# Engineering an antibody interface with p115

An arginine projects from a helix of the general vesicular transport factor p115, one turn from an aspartate, so that opposite charges lie side by side in the site considered here. The binder is an antibody Fv, made of heavy and light variable domains.

Target sequence: MNFLRGVMGGQQSSGVQPSGAETIQKLCDRVASSTLLDDRRDAVRALKSLSKKYRLEVGTQAMDHLLNVLQTDRADSEIIGYALDTLYNVLSNDAEEAGKS

Starting design: VH: DVQLQESGPSLVKPSQTLSLTCSVTGDSIEIDRWSWIRKFPGNRLEYMGFVDFEGKSYYNPSLKSRISITRDTSKNQYYLDLNSVTTEDTATYYCANFKDGYWGQGTLVTVSA VL: DIVLTQSPATLSVTPGNSVSLSCRASQSYDLYLHWYQQKSHESPRLLIKYIKQLMSGIPSRFSGSGSGTDFTLSINSVETEDFGMYFCQQYSGYTSTFGGGTKLEIK

This is the structural model for those sequences.
């Protein structure tokens, strides 16, 4: 019954990759909910590494989380750097893609 | 529900290359670090290396002259190649994701003439 | 290179008693230290991550503690299903190491 309501990762993903939107959402959830800085840092680094391939998803799903990281994790230079690089990747590509549409 | 499954030969001759595949379902290998570990007879576990979410690979220094870990994101698979094997490489090989504690079932590889 | 030394190598216990398994690191660091259980013919099972975070589905009789170089897995009132091998693992930076293991066996 609950499987038919769009269970996105469970049995339906057996043998199937999750979508880009699902992948970015998993990372955003780790950023928002993990109490361990190292988990949040790894998640933001992964967002950075995927921000070119999944630019739309990162830009729509992760932006508020990245801004929150810049305010709440300020003592860690690595997570801040990853967050800024991710924002740069999303923002610097907007003009090119908008011009193509 | 994430699942990892190792595949490859169970018998390899000395001096050959041991090649294994880890197939991942329920999670994307484009996130996290994806590792290979082996367990020797006698229950000693050895970390071998990982490929990260940027596709870069990092190896146990004891193996770095003969190990290669690669990935194919379109297939959601990652691979182990271990060159120039000897009988001391006989072990159960696991693929694993340490962040979430996912391990494959393991595959026994015997190196024998 | 961080060496993890587990002690004792073998621990014999009567079910119902409590035990502590030790993992000592060769140097202090901010650790991702994990504890695994491995029963015969099974894959390792993650019990505790980040020193003390109990994984979902793991009985509350398991707990982890420690800091610096000294870490402990505690099992309160050991049950027959708890016998097997226990490993600690650290990972930091770009590498990882495992302890040599503690075999928990029936007395």
């Amino acid at each position: 019954m609950n499987f038919l309501r769009g269970v996105m990762g469970g049995q339906q993903s057996s043998g199937v990759q999750p979508s880009g939107a699902e992948t970015i959402q998993k990372l955003c959830d780790r950023v928002a909910s993990s109490t361990l800085l190292d988990d949040r840092r790894d998640a933001v680094r992964a967002l950075k590494s995927l921000s070119k391939k999944y630019r739309l998803e990162v830009g729509t799903q992760a932006m508020d989380h990245l801004l929150n990281v810049l305010q709440t994790d300020r003592a860690d230079s690595e997570i801040i750097g990853y967050a800024l690089d991710t924002l740069y990747n999303v923002l610097s590509n907007d003009a090119e893609e908008a011009g193509k549409s | 529900d994430v699942q990892l499954q190792e595949s490859g030969p169970s018998l390899v001759k000395p001096s050959q290359t041991l090649s294994l595949t880890c197939s991942v379902t329920g999670d994307s290998i484009e996130i996290d670090r994806w590792s290979w570990i082996r367990k020797f007879p006698g229950n000693r576990l050895e970390y071998m290396g990982f490929v990260d979410f940027e596709g870069k690979s990092y190896y146990n220094p004891s193996l770095k002259s003969r190990i290669s870990i690669t990935r194919d994101t379109s297939k959601n698979q990652y691979y182990l190649d271990l060159n120039s094997v000897t009988t001391e490489d006989t072990a159960t090989y696991y693929c694993a994701n340490f962040k979430d504690g996912y391990w494959g079932q393991g595959t026994l590889v015997t190196v024998s003439a | 290179d961080i060496v993890l030394t587990q002690s004792p190598a073998t621990l014999s216990v009567t079910p119902g008693n409590s035990v502590s398994l030790s993992c000592r690191a060769s140097q202090s660091y901010d650790l991702y230290l994990h504890w695994y259980q491995q029963k015969s013919h099974e894959s390792p099972r993650l019990l505790i991550k980040y020193i003390k975070q109990l994984m979902s589905g793991i009985p509350s009789r398991f707990s982890g503690s420690g800091s610096g170089t000294d870490f402990t897995l505690s099992i309160n009132s050991v049950e027959t299903e708890d016998f097997g091998m226990y490993f600690c693992q650290q990972y930091s930076g770009y590498t990882s190491t495992f302890g040599g293991g503690t075999k928990l066996e029936i007395k």

All structures and binding effects here are computed, and only experiment could confirm them. Numbering runs sequentially along each chain and follows no antibody scheme. Each mutant is made from, and compared with, the working design, meaning the best one so far.

The arginine is target Arg45, which in the starting model forms salt bridges with heavy Asp52 and Glu54. Other acidic heavy residues meet target Lys26, Arg30 and Lys53, while heavy Lys99 faces target Asp39 and Asp42.

## The charged contacts of CDR-H2, CDR-H3 and CDR-L3

Heavy E54Q is predicted to destabilize the complex greatly. Glu54, in CDR-H2, pairs with target Arg45, and glutamine keeps its size but removes its charge. The mutant cannot be placed reliably on the target, so its contacts are unknown, but the loss of charge is a likely cause.

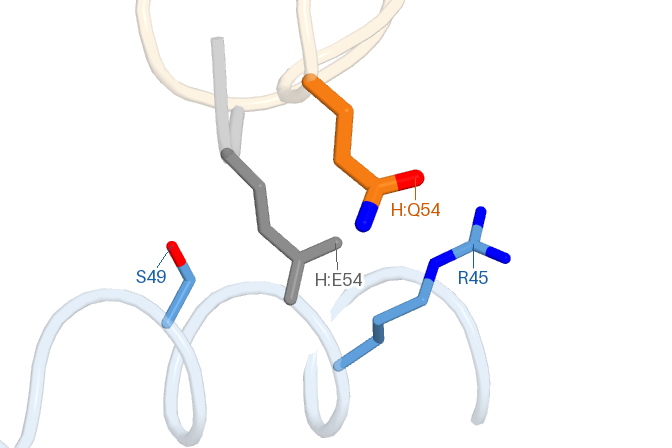
Heavy E54Q beside target Arg45 and Ser49, with the old side chain gray, the new one orange and target residues blue. Dashes in these pictures mark polar contacts in a single prediction; the discussion ignores those that don't recur across predictions.

The heavy D100E mutant is modelled as binding about as well as the working design. At this CDR-H3 position, aspartate and glutamate both form salt bridges with target Lys26 and Arg30. These flexible partners seem to accommodate the extra methylene without benefit, and Asp100 stays.

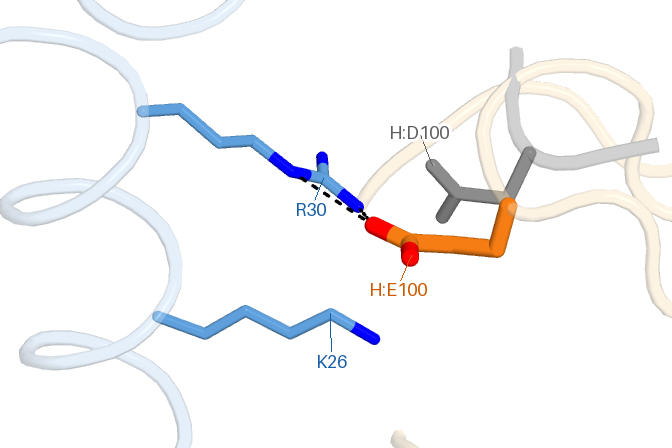
Heavy D100E with target Lys26 and Arg30.

With light G93R, predicted binding goes up. Glycine at this CDR-L3 position has no lasting contact with the target, whereas arginine forms a salt bridge with target Glu78. Heavy Phe53 also trades its packing against target Ser49 for Asp42. The gain probably comes from a long, positive side chain reaching a previously unused acid, and G93R joins the working design.

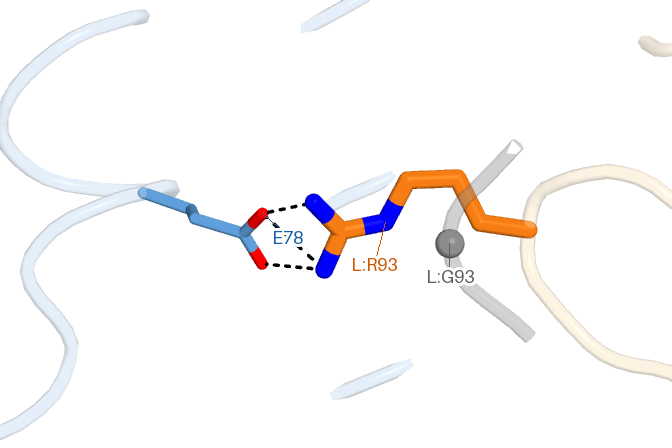
Light G93R with target Glu78.

Computed affinity after heavy K99N turns out lower. In the working design, this CDR-H3 lysine pairs with target Asp38, Asp39 and Asp42. The shorter, neutral asparagine only grazes target Arg30 and Asp39, and the antibody shifts on the site. The acidic cluster appears to need a positive partner, so Lys99 remains.

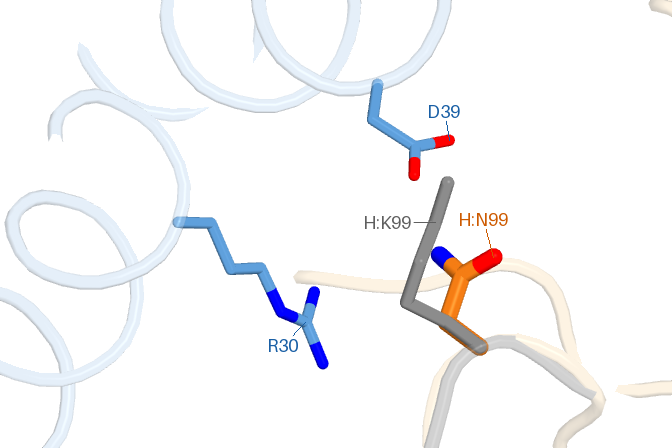
Heavy K99N near target Arg30 and Asp39, with the earlier binder superimposed on the new pose.

## The helix face around target Ala46

Heavy F53Y destabilizes the modelled complex. Phe53, in CDR-H2, rests against target Asp42, Arg45 and Ala46. Tyrosine keeps that packing and adds a hydrogen bond to Asp42, so the contacts do not explain the loss. One possibility is that taking the hydroxyl out of water costs more than the new bond repays. The mutation is dropped.

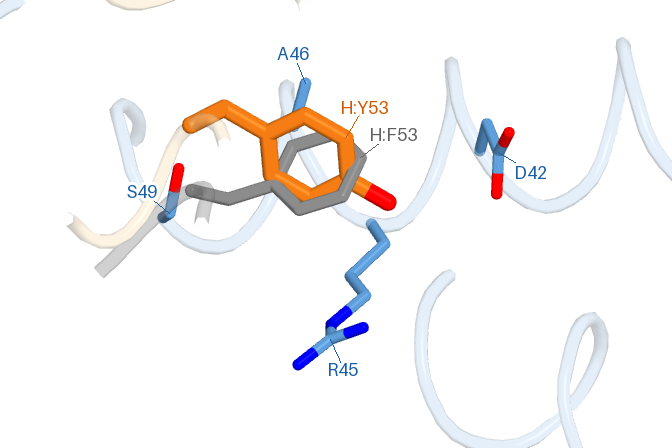
Heavy F53Y with target Asp42, Arg45, Ala46 and Ser49.

The heavy F53M mutant, set against the working design, is a stronger predicted binder. Methionine covers the same target residues as phenylalanine, and neighboring heavy Glu54 now lies against target Arg45 as well as pairing with its charge. A flexible, nonpolar chain may fit this helix face better than either aromatic ring. F53M is carried forward.

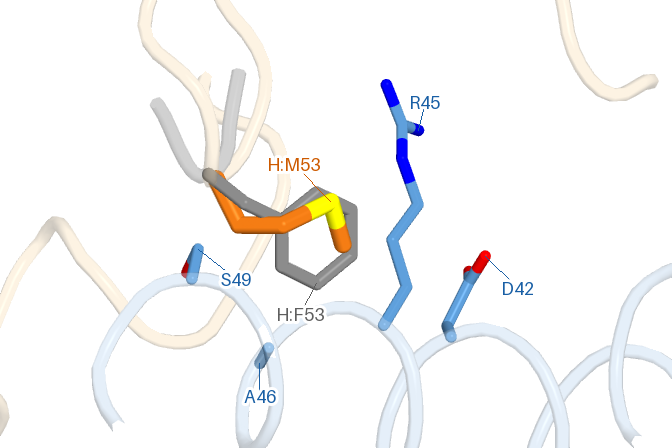
Heavy F53M with target Asp42, Arg45, Ala46 and Ser49.

## The heavy loops along the charged helices

With heavy D27F, computed binding goes down. Asp27, in CDR-H1, both touches target Lys26 and forms a salt bridge with it, while phenylalanine keeps only the packing. Hydrogen bonds also disappear from heavy Val24 and Asn76 to target Gln17, and from light Tyr32 to target Asp38. Nonpolar bulk seems a poor substitute for charge here, and Asp27 is retained.

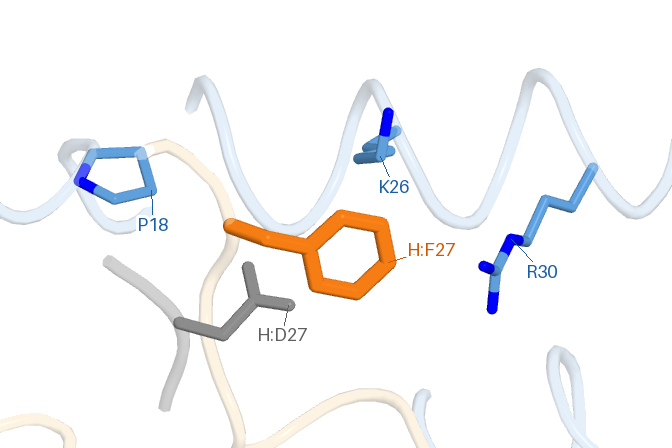
Heavy D27F with target Pro18, Lys26 and Arg30.

Predicted affinity following heavy K56E is essentially unchanged. Neither side chain at this CDR-H2 position holds a contact with the target, which may be why reversing the charge matters so little. Elsewhere, light Arg93 gains a hydrogen bond to target Tyr82 but approaches the like charge of target Arg45. The working design keeps Lys56.

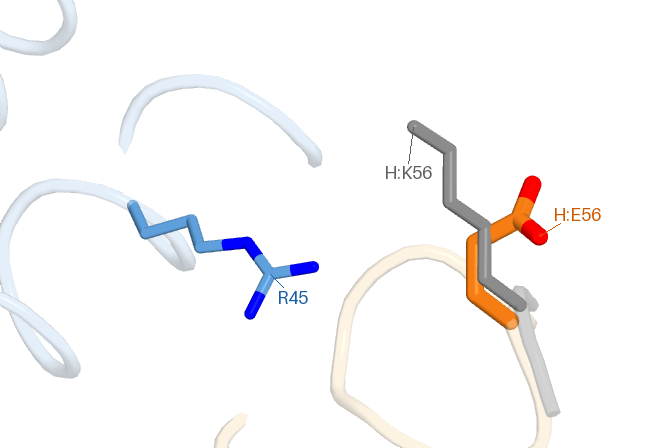
Heavy K56E with target Arg45.

Heavy K99R is expected to stabilize the complex. Arginine preserves the lysine's salt bridges with target Asp39 and Asp42, and its packing moves from Asp39 to target Arg30 and Asp42. Its broad, flat guanidinium group may suit the acidic cluster well enough to outweigh the nearby positive charge of Arg30. K99R joins light G93R and heavy F53M in the working design.

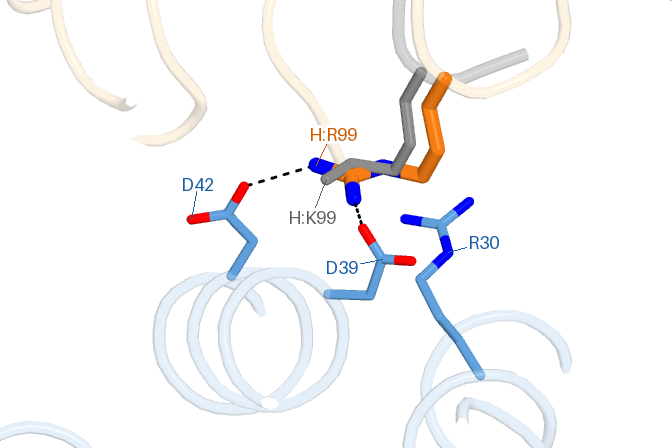
Heavy K99R with target Arg30, Asp39 and Asp42.

The heavy E54Y mutant is predicted to be a far weaker binder than the working design. Tyrosine spreads across target Arg45, Lys48 and Ser49 but gives up the salt bridge to Arg45, and heavy Asp100 loses its bridge to target Arg30. Both glutamine and tyrosine fare badly here, suggesting that negative charge matters more than contact area.

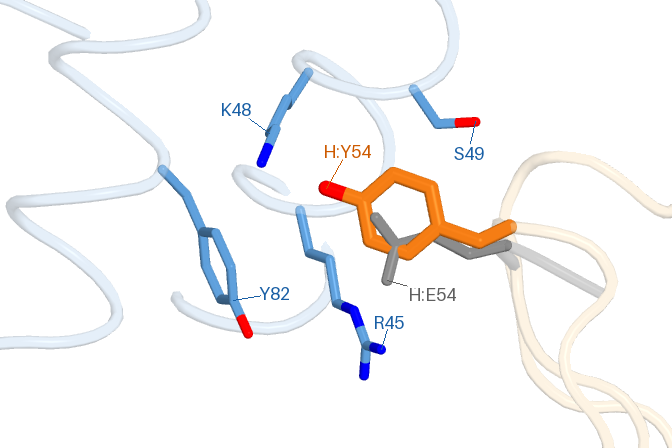
Heavy E54Y with target Arg45, Lys48, Ser49 and Tyr82.

## CDR-H1, from the target's N-terminal loop to Lys53

With heavy G26S, modelled binding stays about level. Glycine only brushes target Gln17 and Pro18, while serine makes a hydrogen bond to the backbone of target Ser14. A bond to a presumably mobile segment may be worth little more than one to water. The mutation is not adopted.

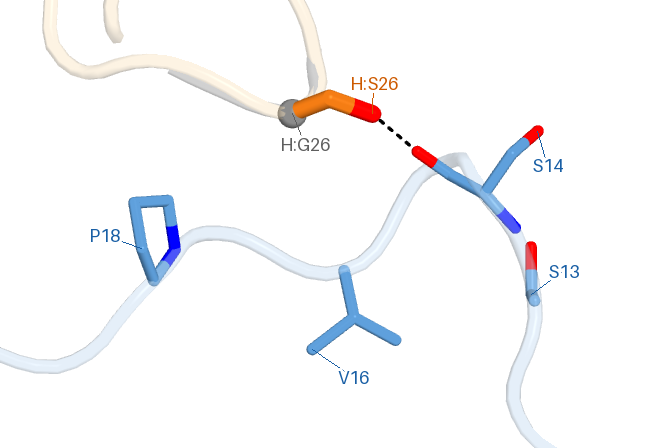
Heavy G26S with target Ser13, Ser14, Val16 and Pro18.

Computed affinity after heavy E30F is much lower. Glu30 lies against target Leu50 and pairs with target Lys53. Phenylalanine contacts target Ser49 and Leu50 but cannot answer the lysine's charge. Heavy Asp32 and Asp100 also lose their salt bridges to target Arg30, so the penalty may reflect a wider disturbance of charge pairing. Glu30 stays.

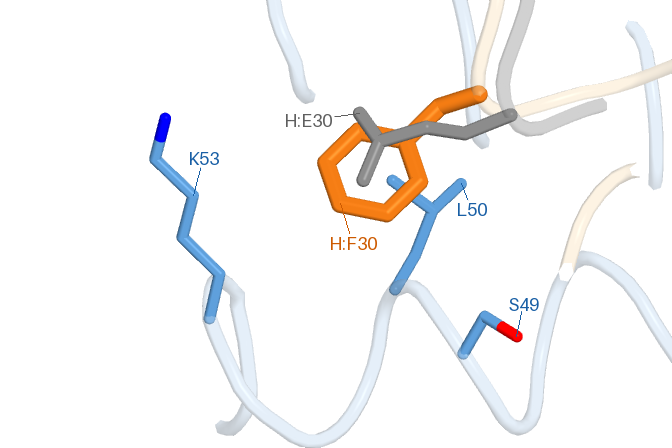
Heavy E30F with target Ser49, Leu50 and Lys53.

## Target Arg30 and the acidic cluster

Heavy D100S leaves the predicted stability of the complex about the same. Serine surrenders the salt bridge with target Arg30 and finds no persistent contact, while heavy Arg99 loses its bridge to target Asp39. Heavy Asp32 still pairs with Arg30, which may make Asp100 dispensable. With nothing gained, the aspartate remains.

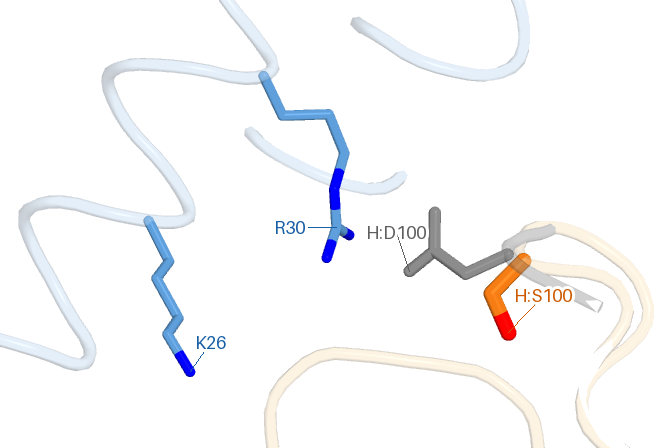
Heavy D100S with target Lys26 and Arg30.

The light Y32I mutant is a roughly equivalent binder in the model. In the working design, this CDR-L1 tyrosine no longer contacts the target consistently. Isoleucine settles against target Asp38, but a hydrocarbon probably has little to offer a carboxylate. Tyr32 is kept.

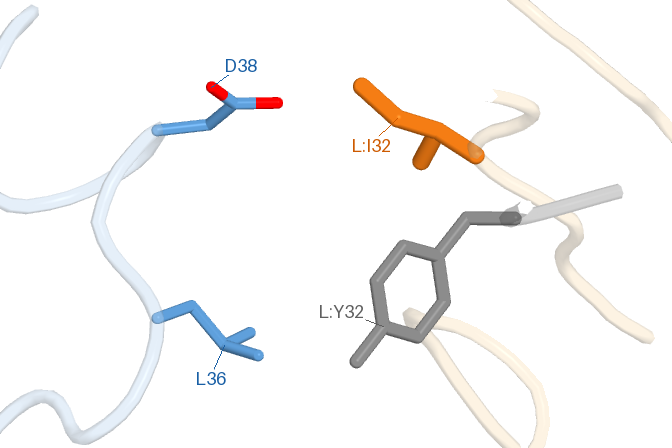
Light Y32I with target Leu36 and Asp38.

With heavy R99S, predicted binding falls. Serine scarcely reaches target Arg30 and loses the arginine's salt bridges to target Asp39 and Asp42. New bridges, from light Lys49 to target Asp39 and from heavy Asp100 to target Lys26, do not make up the difference. As with asparagine, the result points to a need for reach and positive charge, and Arg99 is retained.

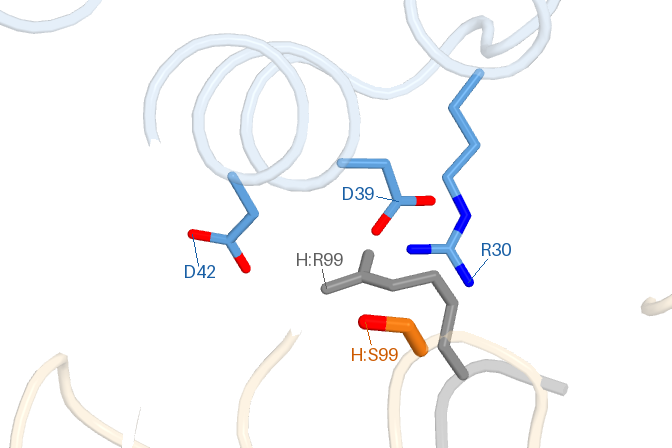
Heavy R99S with target Arg30, Asp39 and Asp42.

## CDR-H1 across the helices

Modelled affinity following heavy R33H turns out about the same. Arg33 forms a salt bridge with target Asp42 but also sits near the positive target Arg45. Histidine makes only glancing contact with either, so the lost attraction and relieved repulsion may cancel. The working design keeps Arg33.

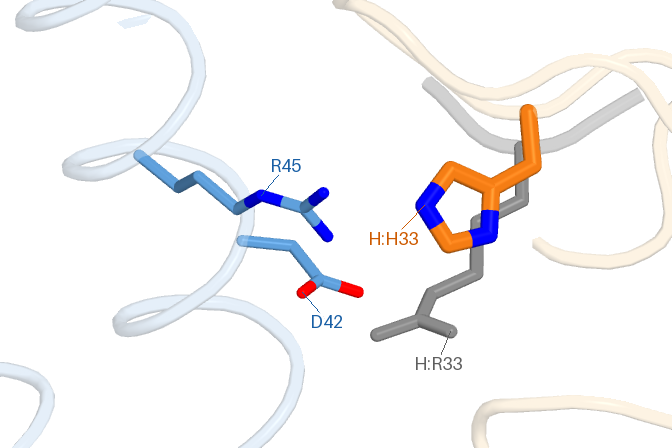
Heavy R33H with target Asp42 and Arg45.

Heavy I31T is computed to leave the complex about as stable as before. Isoleucine leans on target Lys26 and Leu27. Threonine keeps the Leu27 contact and adds a backbone hydrogen bond with target Arg30, while heavy Asp100 loses its bridge to that arginine. These changes plausibly offset one another, and Ile31 stays.

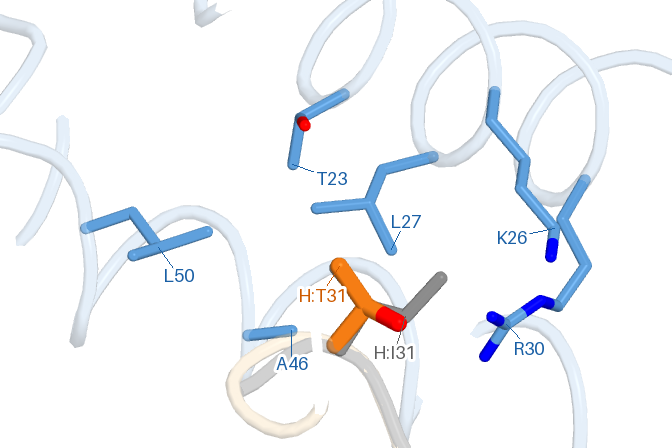
Heavy I31T with target Thr23, Lys26, Leu27, Arg30, Ala46 and Leu50.

The heavy S28D mutant is predicted to bind about as strongly as the working design. Serine skims target Gln17, Pro18 and Thr23. Aspartate sits against Thr23 but forms no salt bridge, which may explain why the added charge brings no benefit. The mutation is set aside.

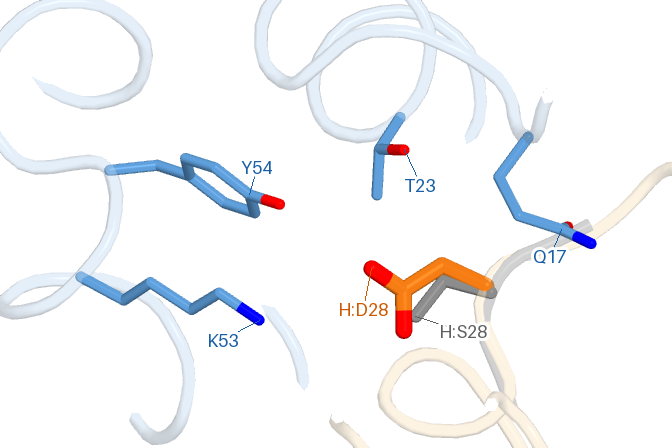
Heavy S28D with target Gln17, Thr23, Lys53 and Tyr54.

## The whole interface

The best design carries light G93R, heavy F53M and heavy K99R. It is predicted to bind far better than the starting antibody, and its interface is modelled with confidence.

Final design: VH: DVQLQESGPSLVKPSQTLSLTCSVTGDSIEIDRWSWIRKFPGNRLEYMGFVDMEGKSYYNPSLKSRISITRDTSKNQYYLDLNSVTTEDTATYYCANFRDGYWGQGTLVTVSA VL: DIVLTQSPATLSVTPGNSVSLSCRASQSYDLYLHWYQQKSHESPRLLIKYIKQLMSGIPSRFSGSGSGTDFTLSINSVETEDFGMYFCQQYSRYTSTFGGGTKLEIK

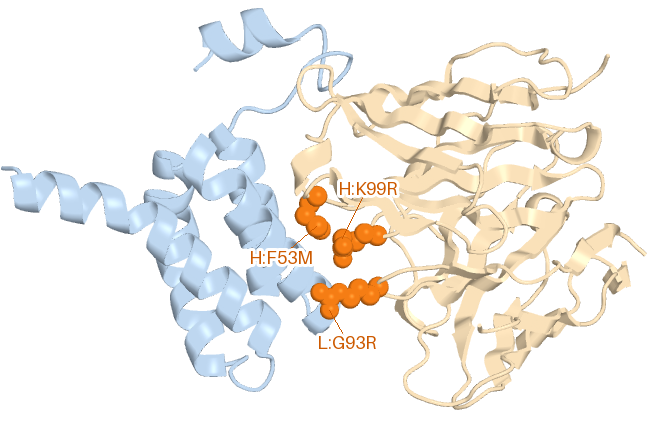
The final complex, with the target pale blue, the binder pale orange and the side chains that differ from the start as orange spheres.

The predictions favor a binder that matches this site charge by charge. Acidic side chains are preferred at heavy 54, facing target Arg45, at heavy 30, facing target Lys53, and, by a smaller margin, at heavy 27, facing target Lys26. Heavy Asp32 and Asp52 also form salt bridges, though no mutant tests them. The target's acids call for long, positive partners: arginine at heavy 99 for Asp39 and Asp42, and at light 93 for Glu78. At heavy 53, over target Ala46, flexible methionine is favored above phenylalanine, and phenylalanine above tyrosine.

Heavy positions 26, 28, 31, 33, 56 and 100 and light position 32 tolerate the replacements tried, without clear gain. The predictions argue against neutralizing heavy Glu54, exchanging the key acids for aromatic rings, or placing a short, neutral residue at heavy 99. They also give little reason to adopt a mutation merely because it adds a hydrogen bond or covers more of the target.